# Substitutions in a minibinder against a thiamine-binding protein

The target is a thiamine-binding protein from a Spirochaetota bacterium.

Target sequence: MAVADIAVIPEGVTDVYDAVDRAIQVIKESGLKYEVDAMSTAVEGSLDKILELIKEIHKAMFDYGAKGVLTNLRVQESKIYPTSINEKTGKHRK

Starting binder: GDEADISIEFELEILPGRDDRVVDAAIELVRILRANGDGDYFTLQQIAQNFEKENPSIDVTLREWSRDDDDDTLSLAFTVRARN

Backbone model:
């Protein structure tokens, strides 16, 4: 599971805020847990779902008429709990 | 503290371009780097450089490689753009 922060800036559109609102709608339709902030939107989900979301946002921005899209994606994927996925009981061994 | 797993942080910046293949390439690169997230940084650096070689219409700029000893976090930051 990952937490991500997504910021998109479409280029070559007249109403940047309306274009960004379209991107937020794509995020809402994804079904991922999200929170819209002033300059970005936080989402929570698997990394694969978040990456597919980025593809859908790009498609929506070009469909909206953007000539390019600047995208910043910050993702933290952490499993820092005593999980059994990859238990490193051999820390002594490297 | 005891750590059991490595955390991975990514910052991906996709610069504006008219070619939607850039986003597909960027996503594939994130997946490759994530699949190798418990490798050393020389391995991750080589993976990113090889990706750019195999995708000559794409520029990849690696901006940050770091590892936080406190929580065993690997942080990567990179920018992807269409060369054209």
């Amino acid at each position: 599971m990952a937490v991500a922060d997504i910021a998109v800036i479409p280029e070559g559109v007249t109403d940047v805020y309306d274009a960004v609102d379209r991107a937020i709608q794509v995020i809402k339709e994804s079904g991922l847990k999200y929170e819209v902030d002033a300059m970005s939107t936080a989402v929570e989900g698997s990394l694969d779902k978040i990456l597919e979301l980025i593809k859908e946002i790009h498609k929506a921005m070009f469909d909206y008429g953007a000539k390019g899209v600047l995208t910043n994606l910050r993702v933290q994927e952490s499993k820092i709990y005593p999980t059994s996925i990859n238990e490193k009981t051999g820390k002594h061994r490297k | 503290g005891d750590e059991a797993d490595i955390s991975i942080e990514f910052e991906l910046e996709i610069l504006p371009g008219r070619d939607d293949r850039v986003v597909d390439a960027a996503i594939e690169l994130v997946r490759i780097l994530r699949a190798n997230g418990d490798g050393d940084y020389f391995t991750l650096q080589q993976i990113a450089q090889n990706f750019e070689k195999e995708n000559p219409s794409i520029d990849v700029t690696l901006r940050e490689w770091s590892r936080d000893d406190d929580d065993d976090t690997l942080s990567l930051a990179f920018t992807v753009r269409a060369r054209n």

All structures and binding effects described here come from computation, not experiment.

## Ala4Tyr + Arg18Asn

Binding-wise, this variant is predicted to be impaired. Both positions lie in binder loops. Tyr4 grazes target Glu77 where alanine grazed Tyr81, Asn18 loses arginine's faint contact with target Lys67, and the binder shifts. Such marginal contacts don't explain the loss.

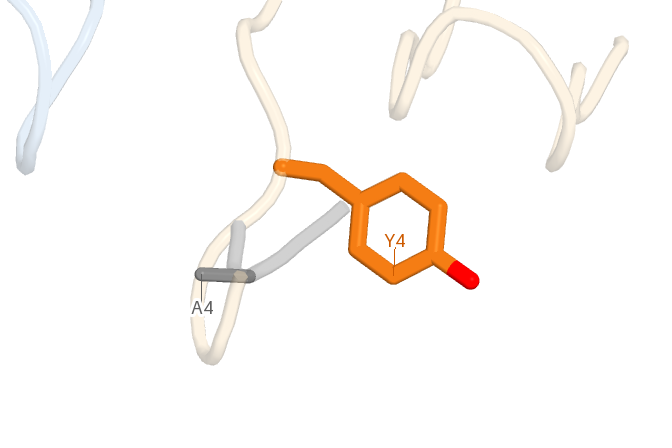
Ala4Tyr, with the old binder overlaid on the new pose, the old side chain gray and the new one orange; target residues, blue in close-ups, are too distant to appear. Here and below, any dashes link polar atoms that lie close in one sampled model; the discussion ignores those that don't recur across predictions.

## Ala4Gln + Val23Ser

This pair seems unfavorable to predicted binding. Gln4 only brushes the target. In the binder's first helix, Ser23 keeps valine's contact with target His58 and adds a hydrogen bond, but the pose moves. That bond may be poor compensation for lost nonpolar surface, though either substitution could be responsible.

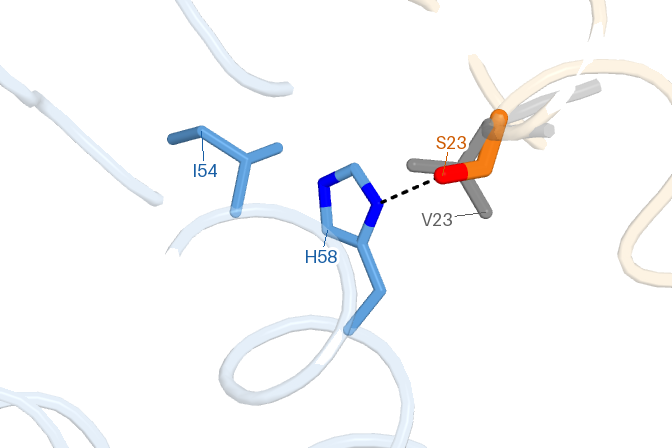
Val23Ser beside target Ile54 and His58.

## Phe10Ala

Taken on its own, Phe10Ala strongly disfavors modelled binding. Position 10 is in the binder's first strand, which pairs with a target strand. Its backbone hydrogen bond moves from target Val75 to Leu73, suggesting that the large ring helps hold the strands in register.

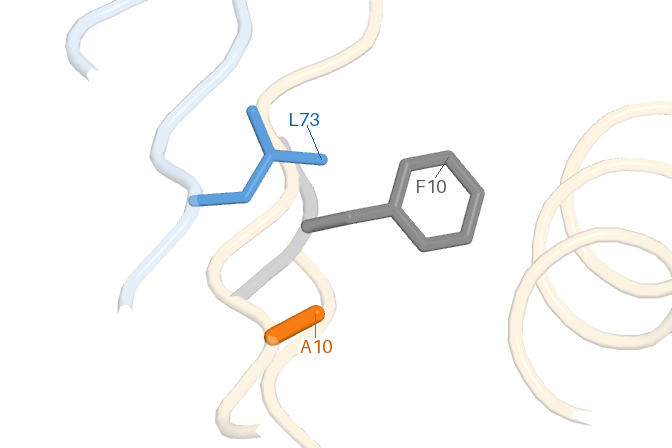
Phe10Ala near target Leu73, with the old binder overlaid on the new pose.

## Ile8Leu

Predicted binding is essentially unchanged by Ile8Leu. Leucine, similar in size and hydrophobicity, preserves this strand position's backbone bond to target Glu77. Binder Phe10 picks up contact with target Leu47 and Val75, without a clear payoff. The starting design stays.

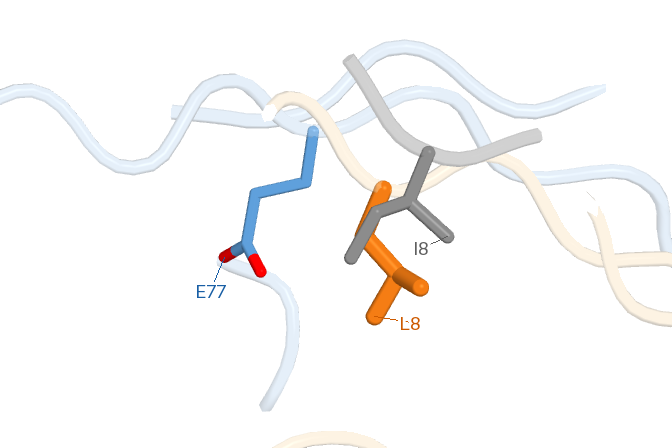
Ile8Leu beside target Glu77.

## Ile6Glu + Glu11Asp

This pair is predicted to favor binding and becomes the best design so far. Ile6 had no stable target contact, whereas Glu6 forms a backbone hydrogen bond with target Lys79, and both hydrogen-bonds to and rests against Tyr81. Farther along the binder strand, the shorter Asp11 stays against target Arg74 but loses the hydrogen bond to Asn72. Longer strand pairing is a plausible cause of the gain, although neither substitution is tested alone.

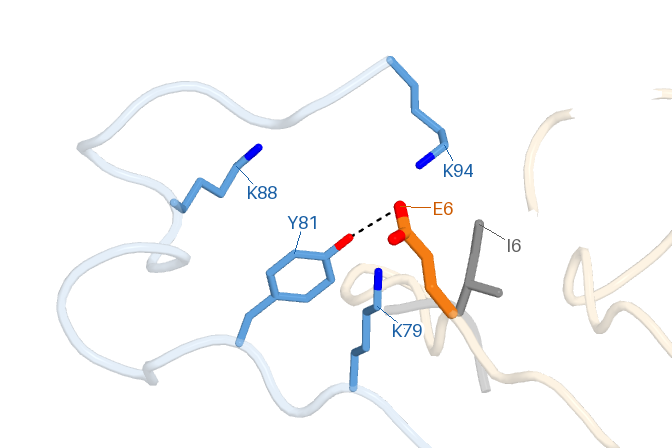
Ile6Glu with target Lys79, Tyr81, Lys88 and Lys94.

## Glu6Tyr + Leu12Met

Together, these appear to disfavor binding in the model. Tyr6 keeps the backbone bond to target Lys79 but turns its other contacts from Tyr81 to that lysine. Met12 keeps its backbone bond to target Leu73 but lacks leucine's packing there. Either loss could loosen the paired strands.

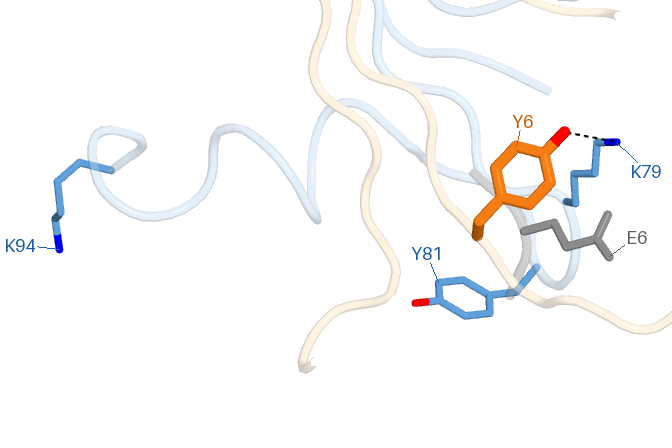
Glu6Tyr with target Lys79, Tyr81 and Lys94.

## Asp5Gly + Asp19Gly

Computed binding is about the same for this variant, so it is not kept. Gly5 gives up a hydrogen bond to target Ser78, and position 19 skims target Phe62 both before and after. Neither loop aspartate looks essential.

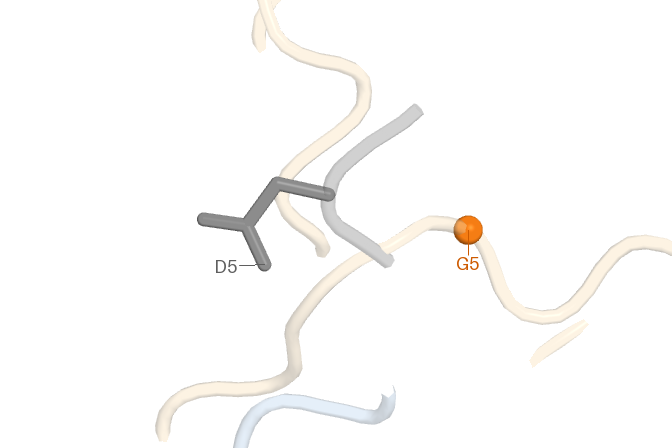
Asp5Gly, with the old binder overlaid on the new pose and no target residue near enough to show.

## Asp19Phe

Placed in the best design so far, Asp19Phe is predicted to be highly unfavorable. The new ring lies against target Phe62, which aspartate hardly reached, and binder Asp24 gains a salt bridge to target Lys55. These gains don't explain the result. Since glycine was tolerated here, the loop may accommodate bulk poorly.

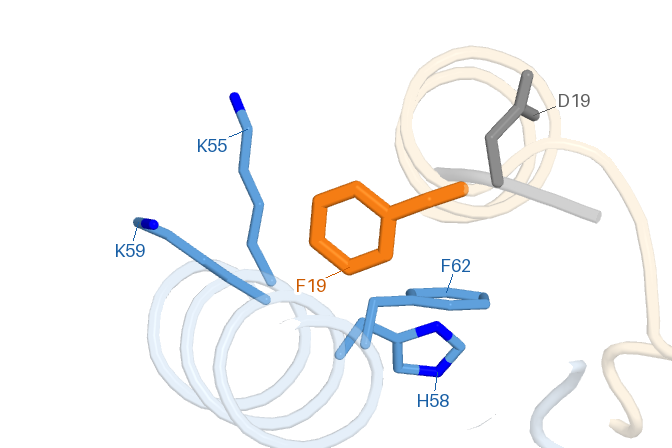
Asp19Phe with target Lys55, His58, Lys59 and Phe62.

## Leu15Arg

By itself, Leu15Arg appears to weaken predicted binding. Arginine sits against target Leu70, which leucine only brushed. However, neighboring binder Pro16 loses target Glu11, Gly68 and Leu70 while gaining His58, so the long, charged side chain may unsettle this loop.

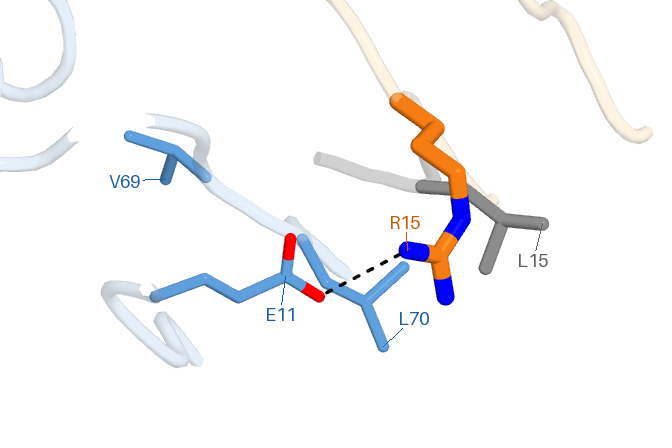
Leu15Arg with target Glu11, Val69 and Leu70.

## Glu13Asp + Ile27Arg

Modelled binding is impaired in this variant. Asp13 makes closer contact with target Leu70. In the binder helix, Arg27 keeps target Leu51 and forms a salt bridge with Asp48, but leaves Lys55. The pose shifts: binder Ile8 pairs with target Val75 instead of Glu77, and binder Glu6 loses its backbone bond to Lys79. The slipped pairing probably outweighs the new bridge.

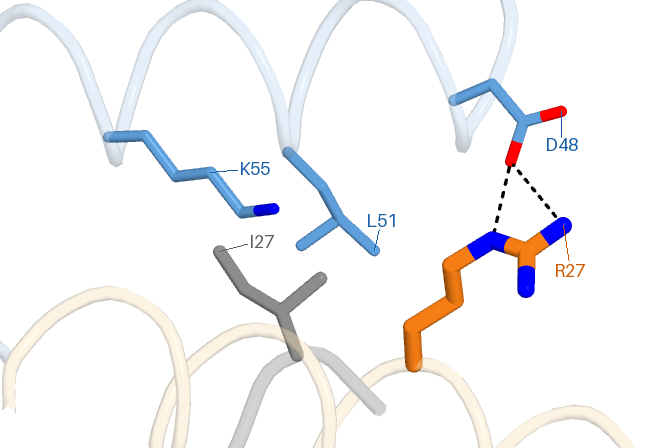
Ile27Arg with target Asp48, Leu51 and Lys55.

## Ser7Gln

Ser7Gln seems inconsequential for predicted binding and is not carried forward. The longer side chain reaches from the binder strand to rest on target Ser78, which serine just grazed, but this polar contact apparently adds little.

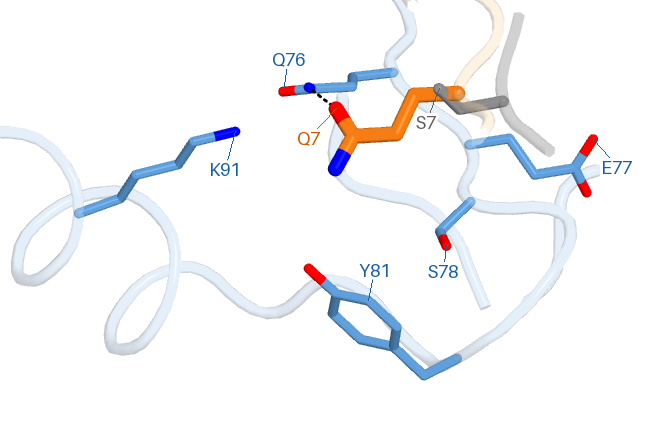
Ser7Gln beside target Gln76, Glu77 and Ser78.

## Asp5Ala + Phe10Lys

This combination sharply disfavors predicted binding, and the binder can no longer be placed reliably. Previously, Asp5 hydrogen-bonded to target Ser78, and Phe10 both paired with and packed against target Val75. Lys10 is the likelier cause, since it brings charge to a nonpolar site, and position 5 tolerated glycine.

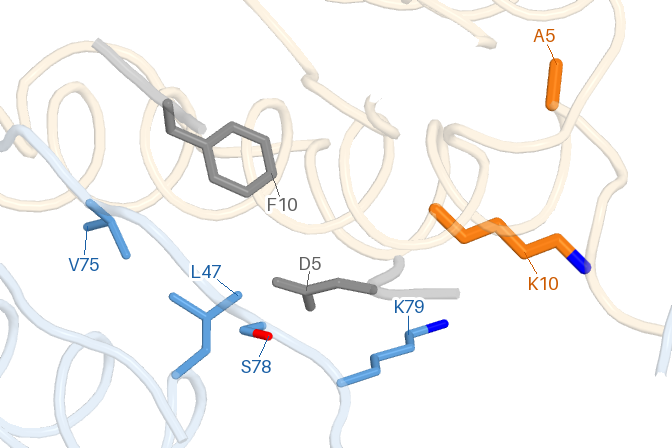
Asp5Ala + Phe10Lys, overlaid on the earlier pose, with target Leu47, Val75, Ser78 and Lys79.

## Ile14Glu

Binding-wise, Ile14Glu is predicted to be severely impaired, with no trustworthy pose. Ile14 holds the end of the binder strand against target Thr71 through both backbone and side chain. Glutamate favors strands less, and its charge would probably be costly to bury here.

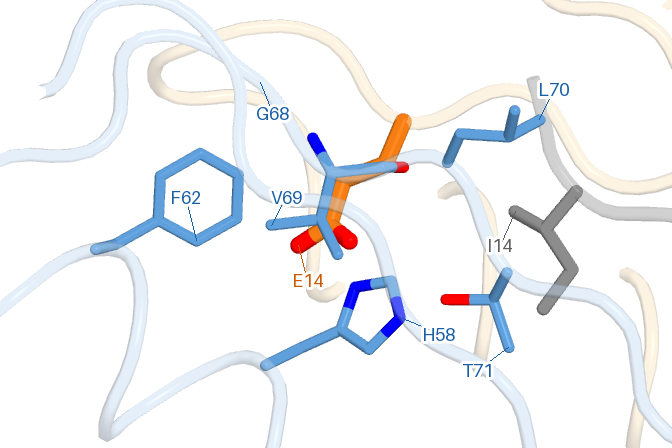
Ile14Glu, overlaid on the earlier pose, with target His58, Phe62, Val69 and Thr71.

## Gly17Arg

Gly17Arg is favorable to computed binding and joins the best design so far. Where glycine only skimmed the target, arginine forms a salt bridge with target Glu11. The surrounding binder loop also rearranges: Leu15 settles on target Leu70, while Pro16 trades target Glu11, Gly68 and Leu70 for contact with Phe62 and a backbone bond to Val69. The charge pair and the reseated loop may both contribute.

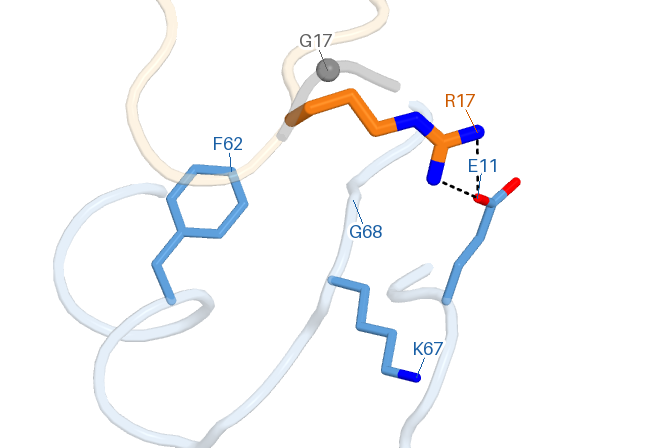
Gly17Arg with target Glu11, Phe62, Lys67 and Gly68.

## Leu12Ile + Pro16Ala

Taken together, these appear binding-neutral in the model, and neither is kept. Ile12 reproduces leucine's backbone bond and packing with target Leu73. Ala16 loses proline's packing on target Phe62 and Val69 but retains the backbone bond to Val69, which may matter more than the ring.

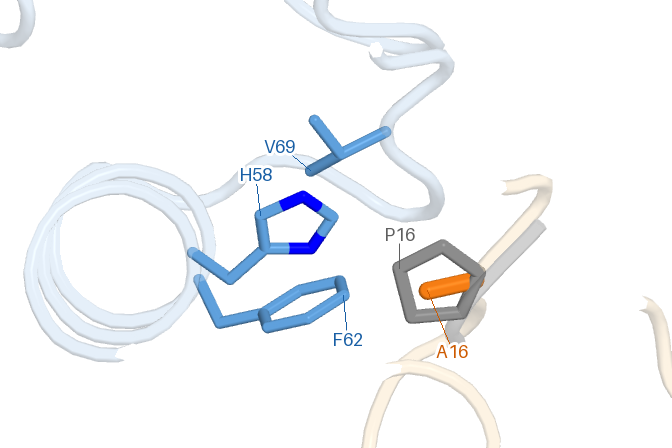
Pro16Ala with target His58, Phe62 and Val69.

## Ile27Phe

Predicted binding is much worse with Ile27Phe. The ring keeps target Leu51 and Lys55 and adds Ile54, but the binder moves, and its Glu6 and Ile8 lose their backbone bonds to target Lys79 and Glu77. The variant containing Arg27 lost the same bonds, suggesting that a larger residue on this helix displaces the strand.

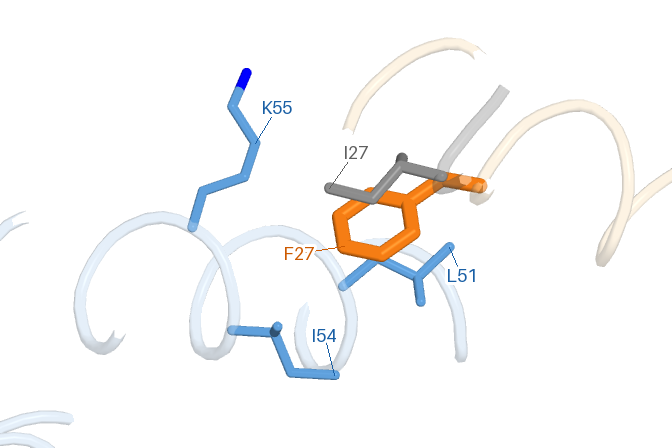
Ile27Phe with target Leu51, Ile54 and Lys55.

## Ile8Leu + Val22Ile

This pair seems very unfavorable to modelled binding. The pose shifts, Leu8 pairs with target Val75 instead of Glu77, and binder Ile14 loses its backbone bond to target Thr71. Helix position 22 has no lasting target contact with either side chain. Because Ile8Leu alone was neutral in the starting design, Ile22 may disturb the binder's internal packing, but a joint effect is also possible.

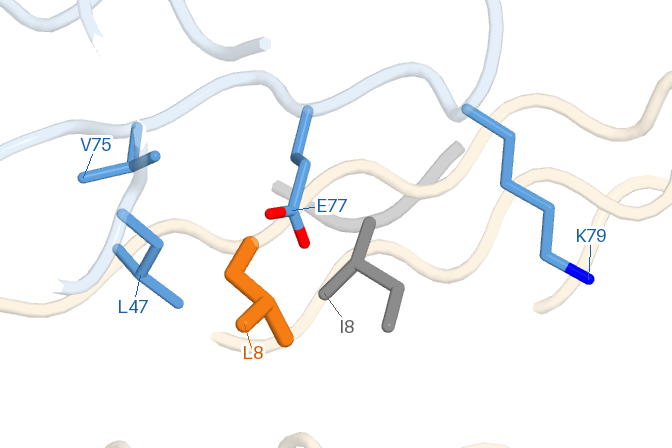
Ile8Leu with target Leu47, Val75, Glu77 and Lys79.

## Ile8Val + Leu12Phe

In combination, these strongly disfavor predicted binding. Val8 pairs with target Gln76 instead of Glu77, while Phe12 lies against target Thr71 and Leu73 but loses the backbone bond to Leu73. The binder shifts, and its Glu6 and Phe10 lose their backbone bonds too. The ring may pry the strands apart, though the smaller Val8 could share the responsibility.

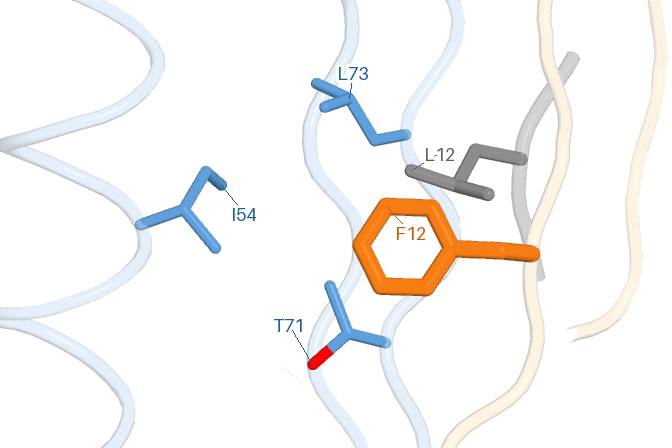
Leu12Phe with target Ile54, Thr71 and Leu73.

## What this target wants from a binder

The best design overall carries Ile6Glu + Glu11Asp + Gly17Arg. It has a confidently modelled interface and is predicted to bind far better than the starting design.

Final binder: GDEADESIEFDLEILPRRDDRVVDAAIELVRILRANGDGDYFTLQQIAQNFEKENPSIDVTLREWSRDDDDDTLSLAFTVRARN

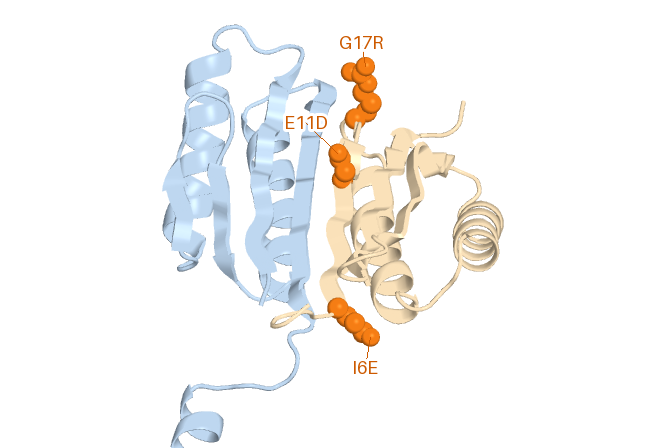
The final complex, with the target pale blue, the binder pale orange and the side chains that differ from the start as orange spheres.

Above all, the predictions favor strand pairing held in register: binder positions 6, 8, 10, 12, 14 and 16 bond to the backbone of target Lys79, Glu77, Val75, Leu73, Thr71 and Val69, respectively. They favor phenylalanine at 10, isoleucine at 14, and leucine- or isoleucine-sized residues at 8 and 12. Glutamate at 6, introduced with aspartate at 11, suits one end. At the other, arginine at 17 meets target Glu11, and binder Arg18 hydrogen-bonds to the target backbone around Phe62 to Lys67.

On the binder helix, the predictions favor keeping compact hydrophobic residues. Val23, Ile27 and Val30 cover target His58, Lys55 and Leu51, while binder Arg31 and Arg34 form salt bridges with target Asp48 and Glu77. Binder positions 5 and 7 and the side chain at 16 look more forgiving.

The predictions argue against charge at binder positions 10 and 14, a small residue at 10, arginine at 15, and aromatic bulk at 19, 27 and probably 12. An extra contact does not appear to pay when it pulls the strands out of register.